User: The target is an IMS import disulfide relay-system CHCH-CHCH-like Cx9C domain-containing protein from Phytophthora, possibly just one domain of it.

Target sequence: MDDLPSCFTTVRFIQAIWDGDAKEEDVLALETNRHLSGMYRNLRSCDSRFNAMRERGDAEDAGVDPATLPVASQLYAEFITCAGGALCEKATTAWTTCVESVQTQNKSIRDCDHVKKLMERCMSSKTEDLLKGLQPQIYRPSAAP

Starting minibinder: SIKKALKRLLKFLEKVLKELEKAKKKVEENPDEDDLSEEDKFLYLFGNINSLKFFINFIIIIIINS

How does this design sit?

Reply: Its three helices lie against a largely helical surface. The first sets Leu9, Phe12 and Val16 against the target's Phe50, Met53 and Ala72. The second brings Tyr44, Leu45 and Phe46 to the region around the target's Trp95 and Ile109, and the third reaches the target's Glu120 and Leu131. All structures here, and all judgments of whether binding rises, falls or holds, are computed rather than measured.

User: Tell me if this trial compromises binding: tyrosine in place of the binder's Ser51, isoleucine in place of Phe58 and valine in place of Ile59.

Reply: It doesn't; predicted binding strengthens, and this becomes the parent sequence. Ser51 only grazes the target, whereas tyrosine packs against its Ile80, Glu120, Met123 and Ser124 and hydrogen-bonds to its Thr127. Ile58 keeps the target's Leu131 but loses Ile14, and position 59 makes no lasting contact either way. This trial alone cannot apportion the credit.

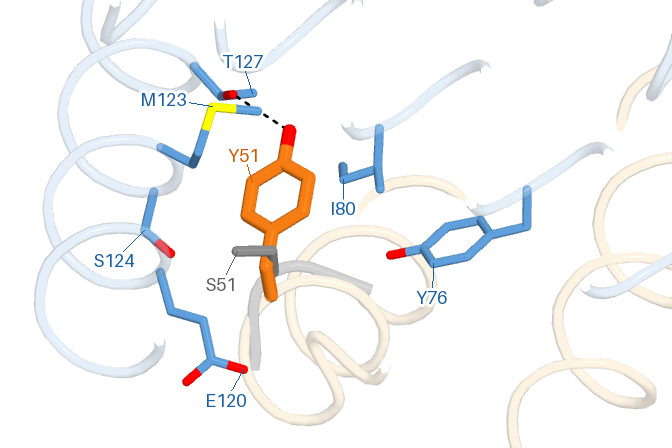
Tyrosine in place of Ser51 near the target's Ile80, Glu120 and Thr127, with the old side chain gray, the new one orange and target residues blue. Each close-up shows one of several predicted models, with close polar atoms joined by dashes; the text follows the consensus of the predictions, so the two can differ.

User: Tell me what aspartate in place of Glu19, phenylalanine in place of Tyr44 and phenylalanine in place of Leu52 do to affinity.

Reply: They lower predicted affinity sharply, and the binder shifts. Phe44 keeps the target's Ile109 but loses Arg110 and the hydrogen bonds to Asp113 and Lys116. Phe52 only brushes the target's Tyr76, and Asp19 loses a faint contact with its Ser73. Any of these could contribute.

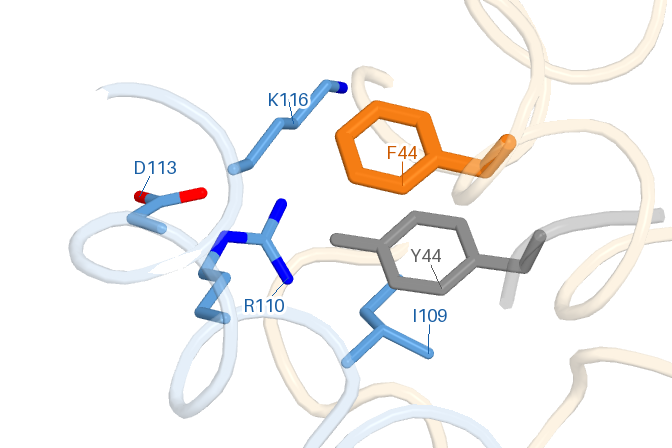
Phenylalanine in place of Tyr44, with the target's Ile109, Arg110, Asp113 and Lys116.

User: If the binder carried lysine in place of Tyr51, would binding get stronger?

Reply: No, it is predicted to weaken. Lysine merely skims the target's Ser124, and the binder's Ile49 and Asn50 lose backbone hydrogen bonds to the target's Glu120. A flexible, charged chain seems a poor substitute for the ring's broad packing.

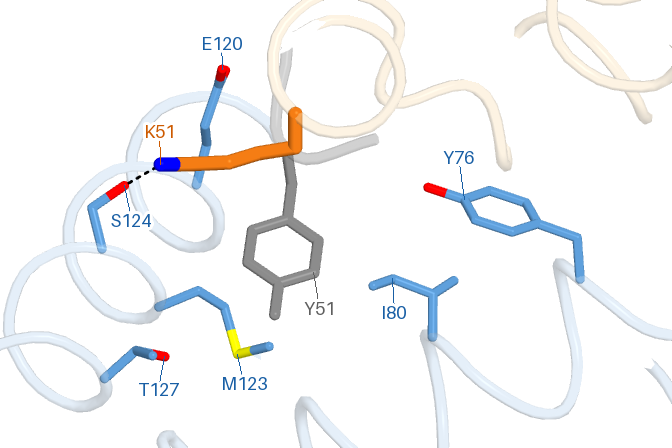
Lysine in place of Tyr51, with the target's Ile80, Glu120, Ser124 and Thr127.

User: Categorise serine in place of Tyr51: affinity-enhancing, affinity-reducing or affinity-neutral.

Reply: Affinity-reducing, in the predictions. Serine packs only against the target's Ile80 and loses the bond to its Thr127. This reversal isolates position 51, indicating that tyrosine contributes to the earlier gain.

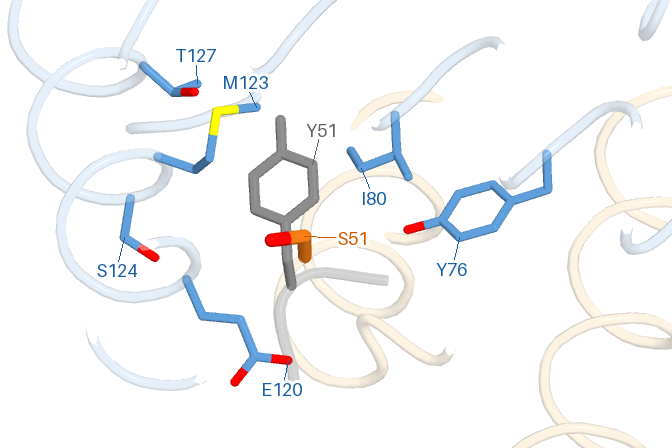
Serine in place of Tyr51, with the target's Ile80, Met123 and Thr127.

User: Would you keep or drop a variant with isoleucine in place of Leu6, alanine in place of Leu9 and histidine in place of Glu33?

Reply: Drop it; predicted binding suffers badly, and the pose moves. Positions 6 and 9 lose the target's Trp18 and Phe50, respectively. His33 still touches the target's Ile109, but gives up glutamate's hydrogen bonds to Ser108 and Ile109 and its salt bridge to Arg110. The costs of lost packing and lost charge cannot be separated.

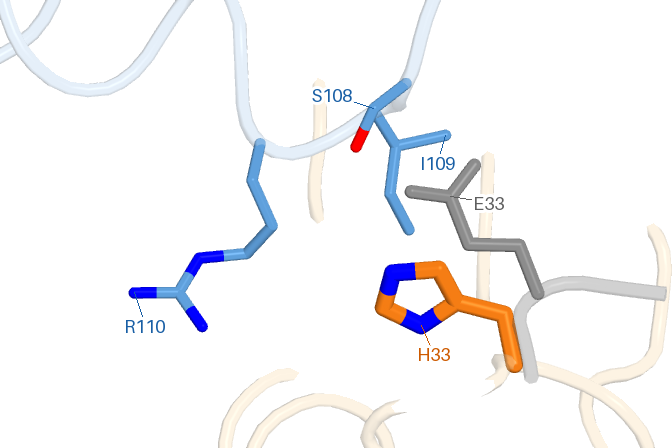
Histidine in place of Glu33 by the target's Ser108, Ile109 and Arg110, with the old binder overlaid on the new pose.

User: Tell me if valine in place of Ala5 compromises binding.

Reply: No, predicted binding is intact. Alanine has no stable contact, and valine reaches the target's Arg54 without evident benefit. The parent sequence stays.

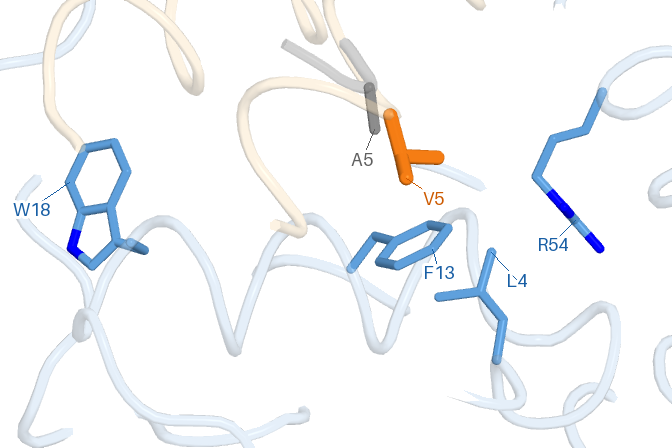
Valine in place of Ala5, with the target's Trp18 and Arg54.

User: What does phenylalanine in place of Leu52 do to affinity by itself?

Reply: It lowers predicted affinity. Both side chains pack against the target's Tyr76, but the pose shifts and the binder's Asn48 loses the target's Glu120. The rigid ring may be too bulky here.

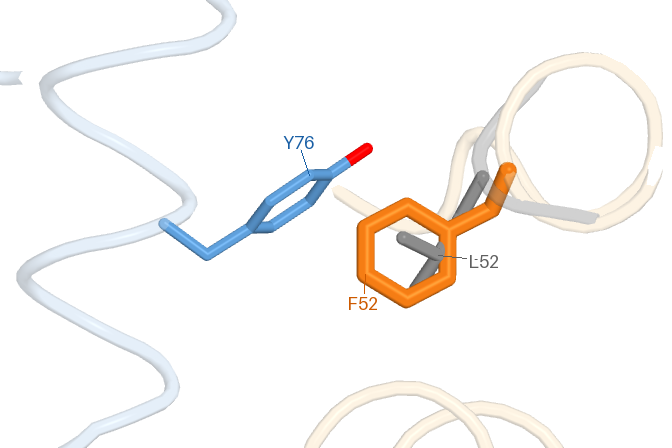
Phenylalanine in place of Leu52, with the target's Tyr76.

User: With tryptophan in place of Asn65, would binding get stronger?

Reply: No, it is expected to stay about the same. Tryptophan reaches the target's Leu4 and Pro5, which asparagine does not, while the binder's Ile58 loses the target's Leu131. The changes may offset each other.

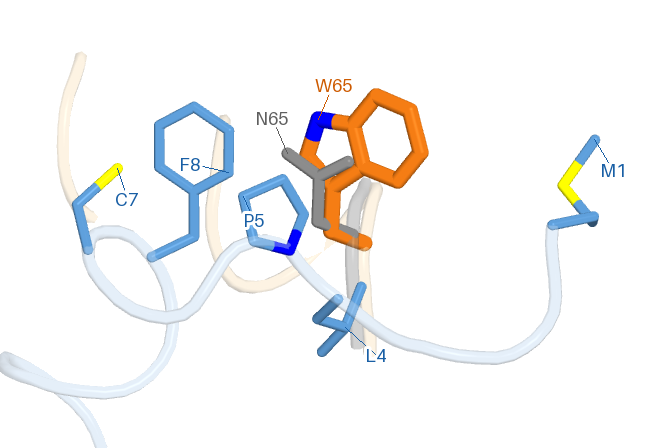
Tryptophan in place of Asn65, with the target's Leu4 and Pro5.

User: Categorise this combination: alanine in place of Val27, aspartate in place of Tyr44 and histidine in place of Tyr51.

Reply: Strongly affinity-reducing, as modelled, with a shifted pose. Ala27 loses the target's Ile109 and Arg110. Asp44 forms a salt bridge with that arginine but loses the bonds to the target's Asp113 and Lys116. His51 only grazes the target's Tyr76 and Glu120. The new charge pair evidently cannot make up for the combined losses.

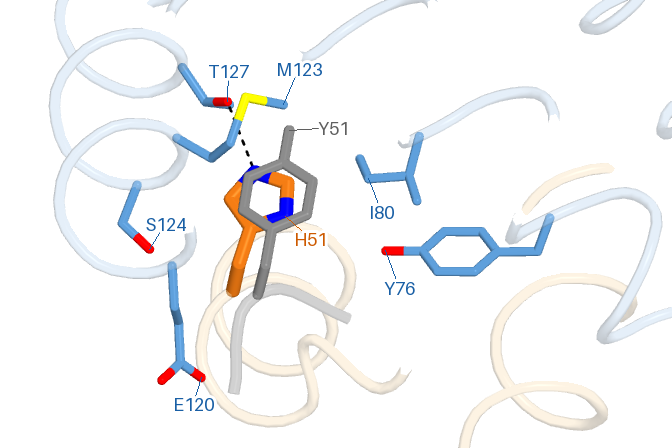
Histidine in place of Tyr51, with the target's Tyr76, Ile80, Glu120 and Thr127.

User: Keep or drop alanine in place of Leu9, isoleucine in place of Val27 and phenylalanine in place of Tyr44?

Reply: Drop them; computed binding falls steeply. Ile27 preserves valine's contacts, so suspicion rests on the others. Ala9 loses the target's Phe50, and Phe44, lacking a hydroxyl, loses the bond to its Asp113 as well as packing against its Arg110.

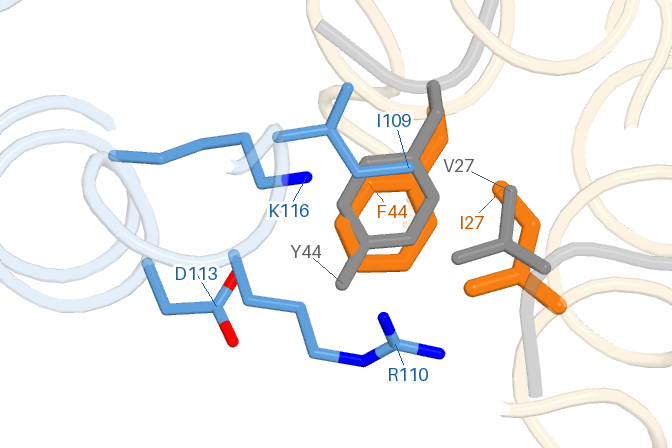
Phenylalanine in place of Tyr44 and isoleucine in place of Val27, with the target's Ile109, Arg110, Asp113 and Lys116.

User: Tell me if phenylalanine in place of Leu9 compromises binding.

Reply: It doesn't; it strengthens predicted binding and joins the parent sequence. Leucine touches only the target's Phe50, while phenylalanine also reaches Met53 and Arg54. The larger ring probably covers this partly hydrophobic patch more fully.

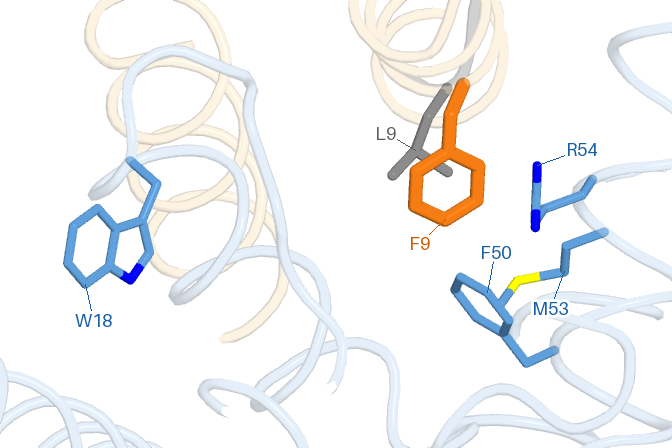
Phenylalanine in place of Leu9, with the target's Phe50, Met53 and Arg54.

User: Tell me what aspartate in place of Tyr51 does to affinity.

Reply: It lowers predicted affinity. Aspartate holds none of tyrosine's contacts, and the binder moves. As with lysine and serine, the missing ring is a likely cause, and repulsion from the target's Glu120 may add to it.

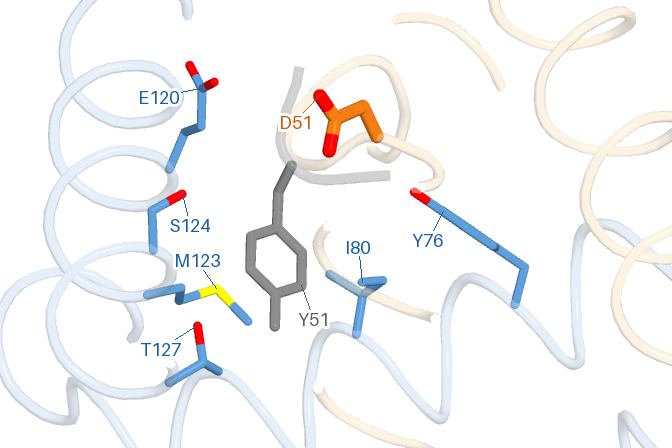
Aspartate in place of Tyr51, with the target's Ile80, Glu120 and Met123.

User: If the binder carried glutamate in place of Asn50, would it bind more strongly?

Reply: No, predicted binding stays about level. The side-chain hydrogen bond and packing with the target's Glu120 go, but the backbone bond remains and the binder's Tyr51 adds another. The backbone may matter more than the side chain here.

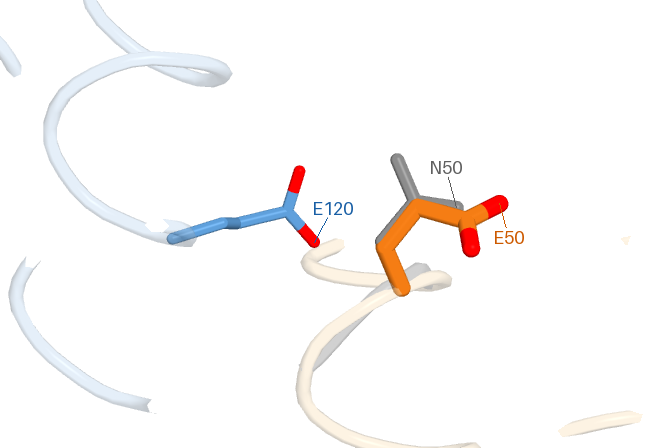
Glutamate in place of Asn50, with the target's Glu120.

User: Categorise phenylalanine in place of Asn65.

Reply: Affinity-neutral, by prediction. Neither side chain settles against the target.

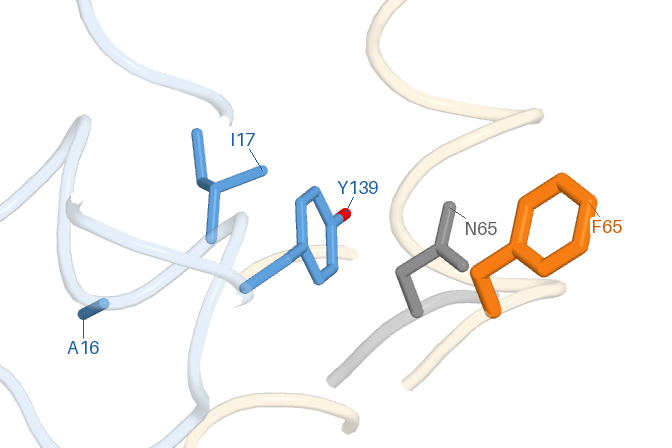
Phenylalanine in place of Asn65, with the target's Ala16, Ile17 and Tyr139.

User: Would you keep or drop threonine in place of Asn48?

Reply: Keep it; predicted binding improves, giving a new parent sequence. In the loop before the third helix, threonine retains asparagine's packing with the target's Ile80, Trp95 and Glu120, adds Lys116 and hydrogen-bonds to Tyr76. Its methyl and hydroxyl groups plausibly suit this mix of nonpolar and polar neighbours.

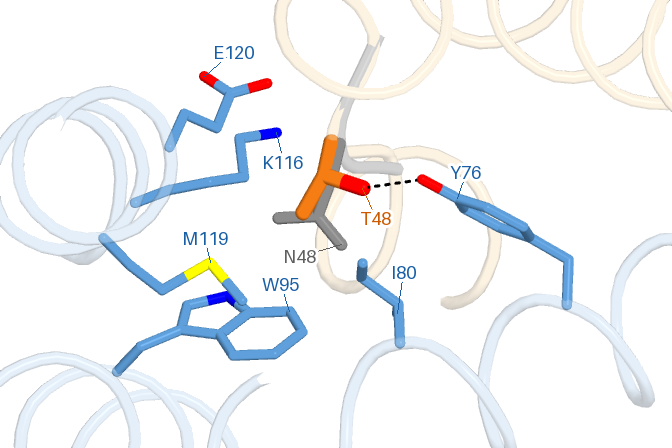
Threonine in place of Asn48, with the target's Tyr76, Ile80, Trp95, Lys116 and Glu120.

User: Tell me if glutamate in place of Lys15 compromises binding.

Reply: No, modelled binding holds. Lysine pairs with the target's Glu60 but sits near its like-charged Arg56. Glutamate escapes that repulsion only to face Glu60, so neither charge seems ideal.

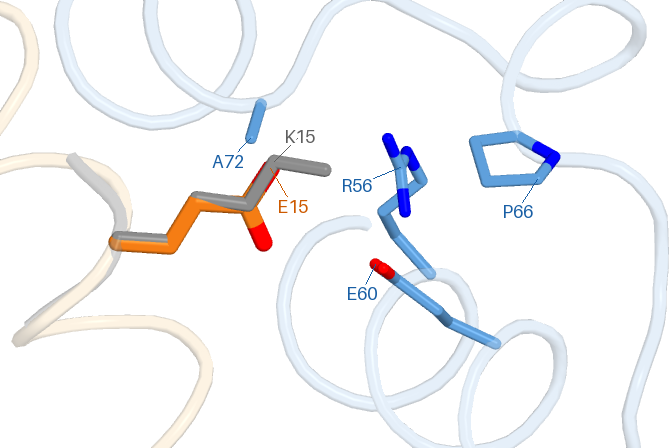
Glutamate in place of Lys15, with the target's Arg56 and Glu60.

User: What does leucine in place of Ala5 do to affinity?

Reply: It leaves predicted affinity essentially unchanged. Like alanine, leucine finds no steady partner on the target.

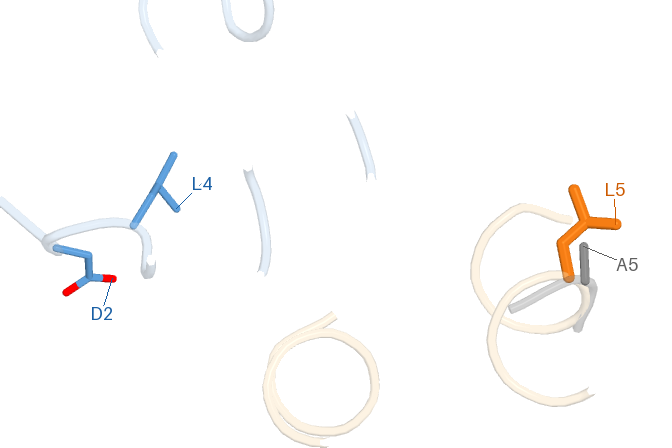
Leucine in place of Ala5, with the target's Asp2 and Leu4.

User: Would isoleucine in place of Arg8 make binding stronger?

Reply: No, computed binding stays much the same. Arginine's salt bridge to the target's Asp58 disappears, while isoleucine packs against its Gly57 and Asp61. That bridge appears dispensable.

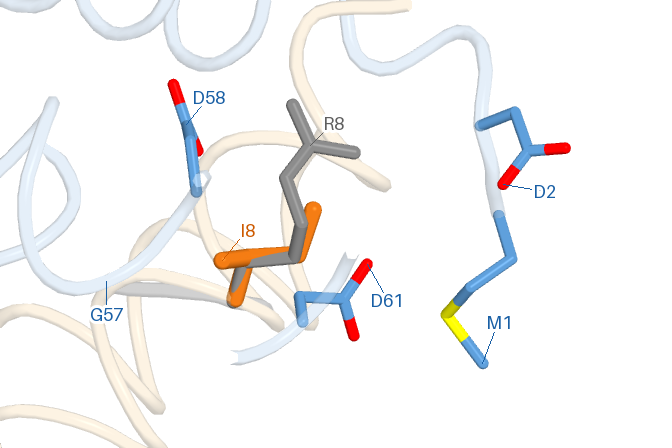
Isoleucine in place of Arg8, with the target's Gly57, Asp58 and Asp61.

User: Categorise proline in place of Ala5.

Reply: Affinity-neutral, in the predictions. Neither residue makes a lasting target contact. Proline often disrupts helices, but may be tolerated this near the start of one.

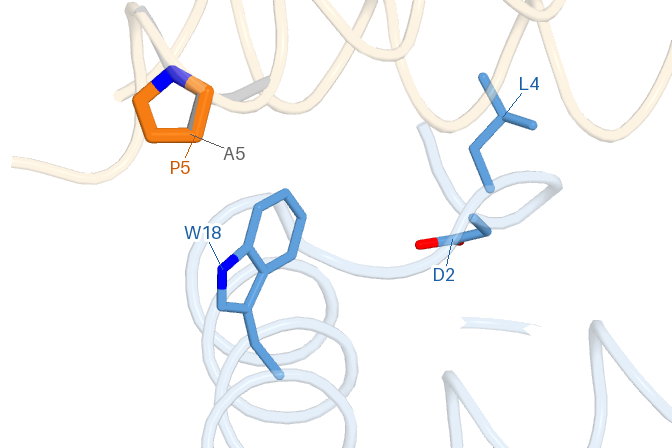
Proline in place of Ala5, with the target's Asp2, Leu4 and Trp18.

User: Which design comes out best?

Reply: The one carrying Phe9, Thr48, Tyr51, Ile58 and Val59. Its predicted binding is far better than the starting design's, and its modelled interface is confident.

Final sequence: SIKKALKRFLKFLEKVLKELEKAKKKVEENPDEDDLSEEDKFLYLFGTINYLKFFINIVIIIIINS

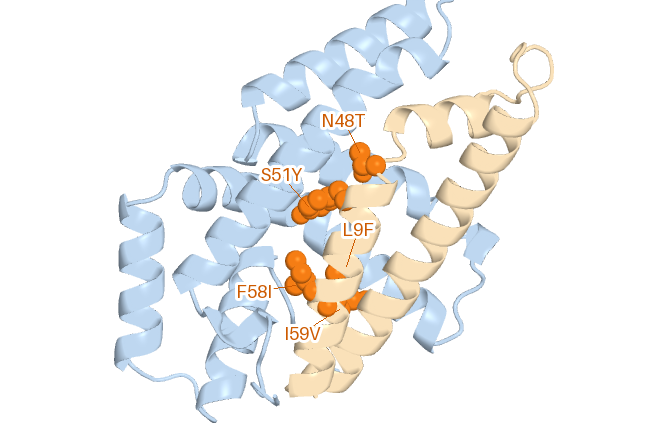
The whole final complex, with the target pale blue, the binder pale orange and side chains that differ from the start as orange spheres.

User: What does this target want from a binder?

Reply: The predictions favor an aromatic ring at binder position 9, against the target's Phe50 and Met53, and a small hydroxyl-bearing threonine at 48, bonded to its Tyr76. At 51 they favor tyrosine, spanning the target's Ile80 to Thr127, and at 52 leucine over phenylalanine.

The binder's Tyr44 and Glu33 look worth preserving for their polar bonds around the target's Ser108 to Lys116, though each is changed only alongside other mutations. The binder's Phe12, Val16, Leu45 and Phe46 supply hydrophobic packing that no trial tests.

The predictions argue against small or charged residues at binder position 51, extra bulk at 52 and, less certainly, alanine at 9 or a lost hydroxyl at 44. Positions 5, 8, 15, 50 and 65 tolerate the mutations tried, with no predicted gain.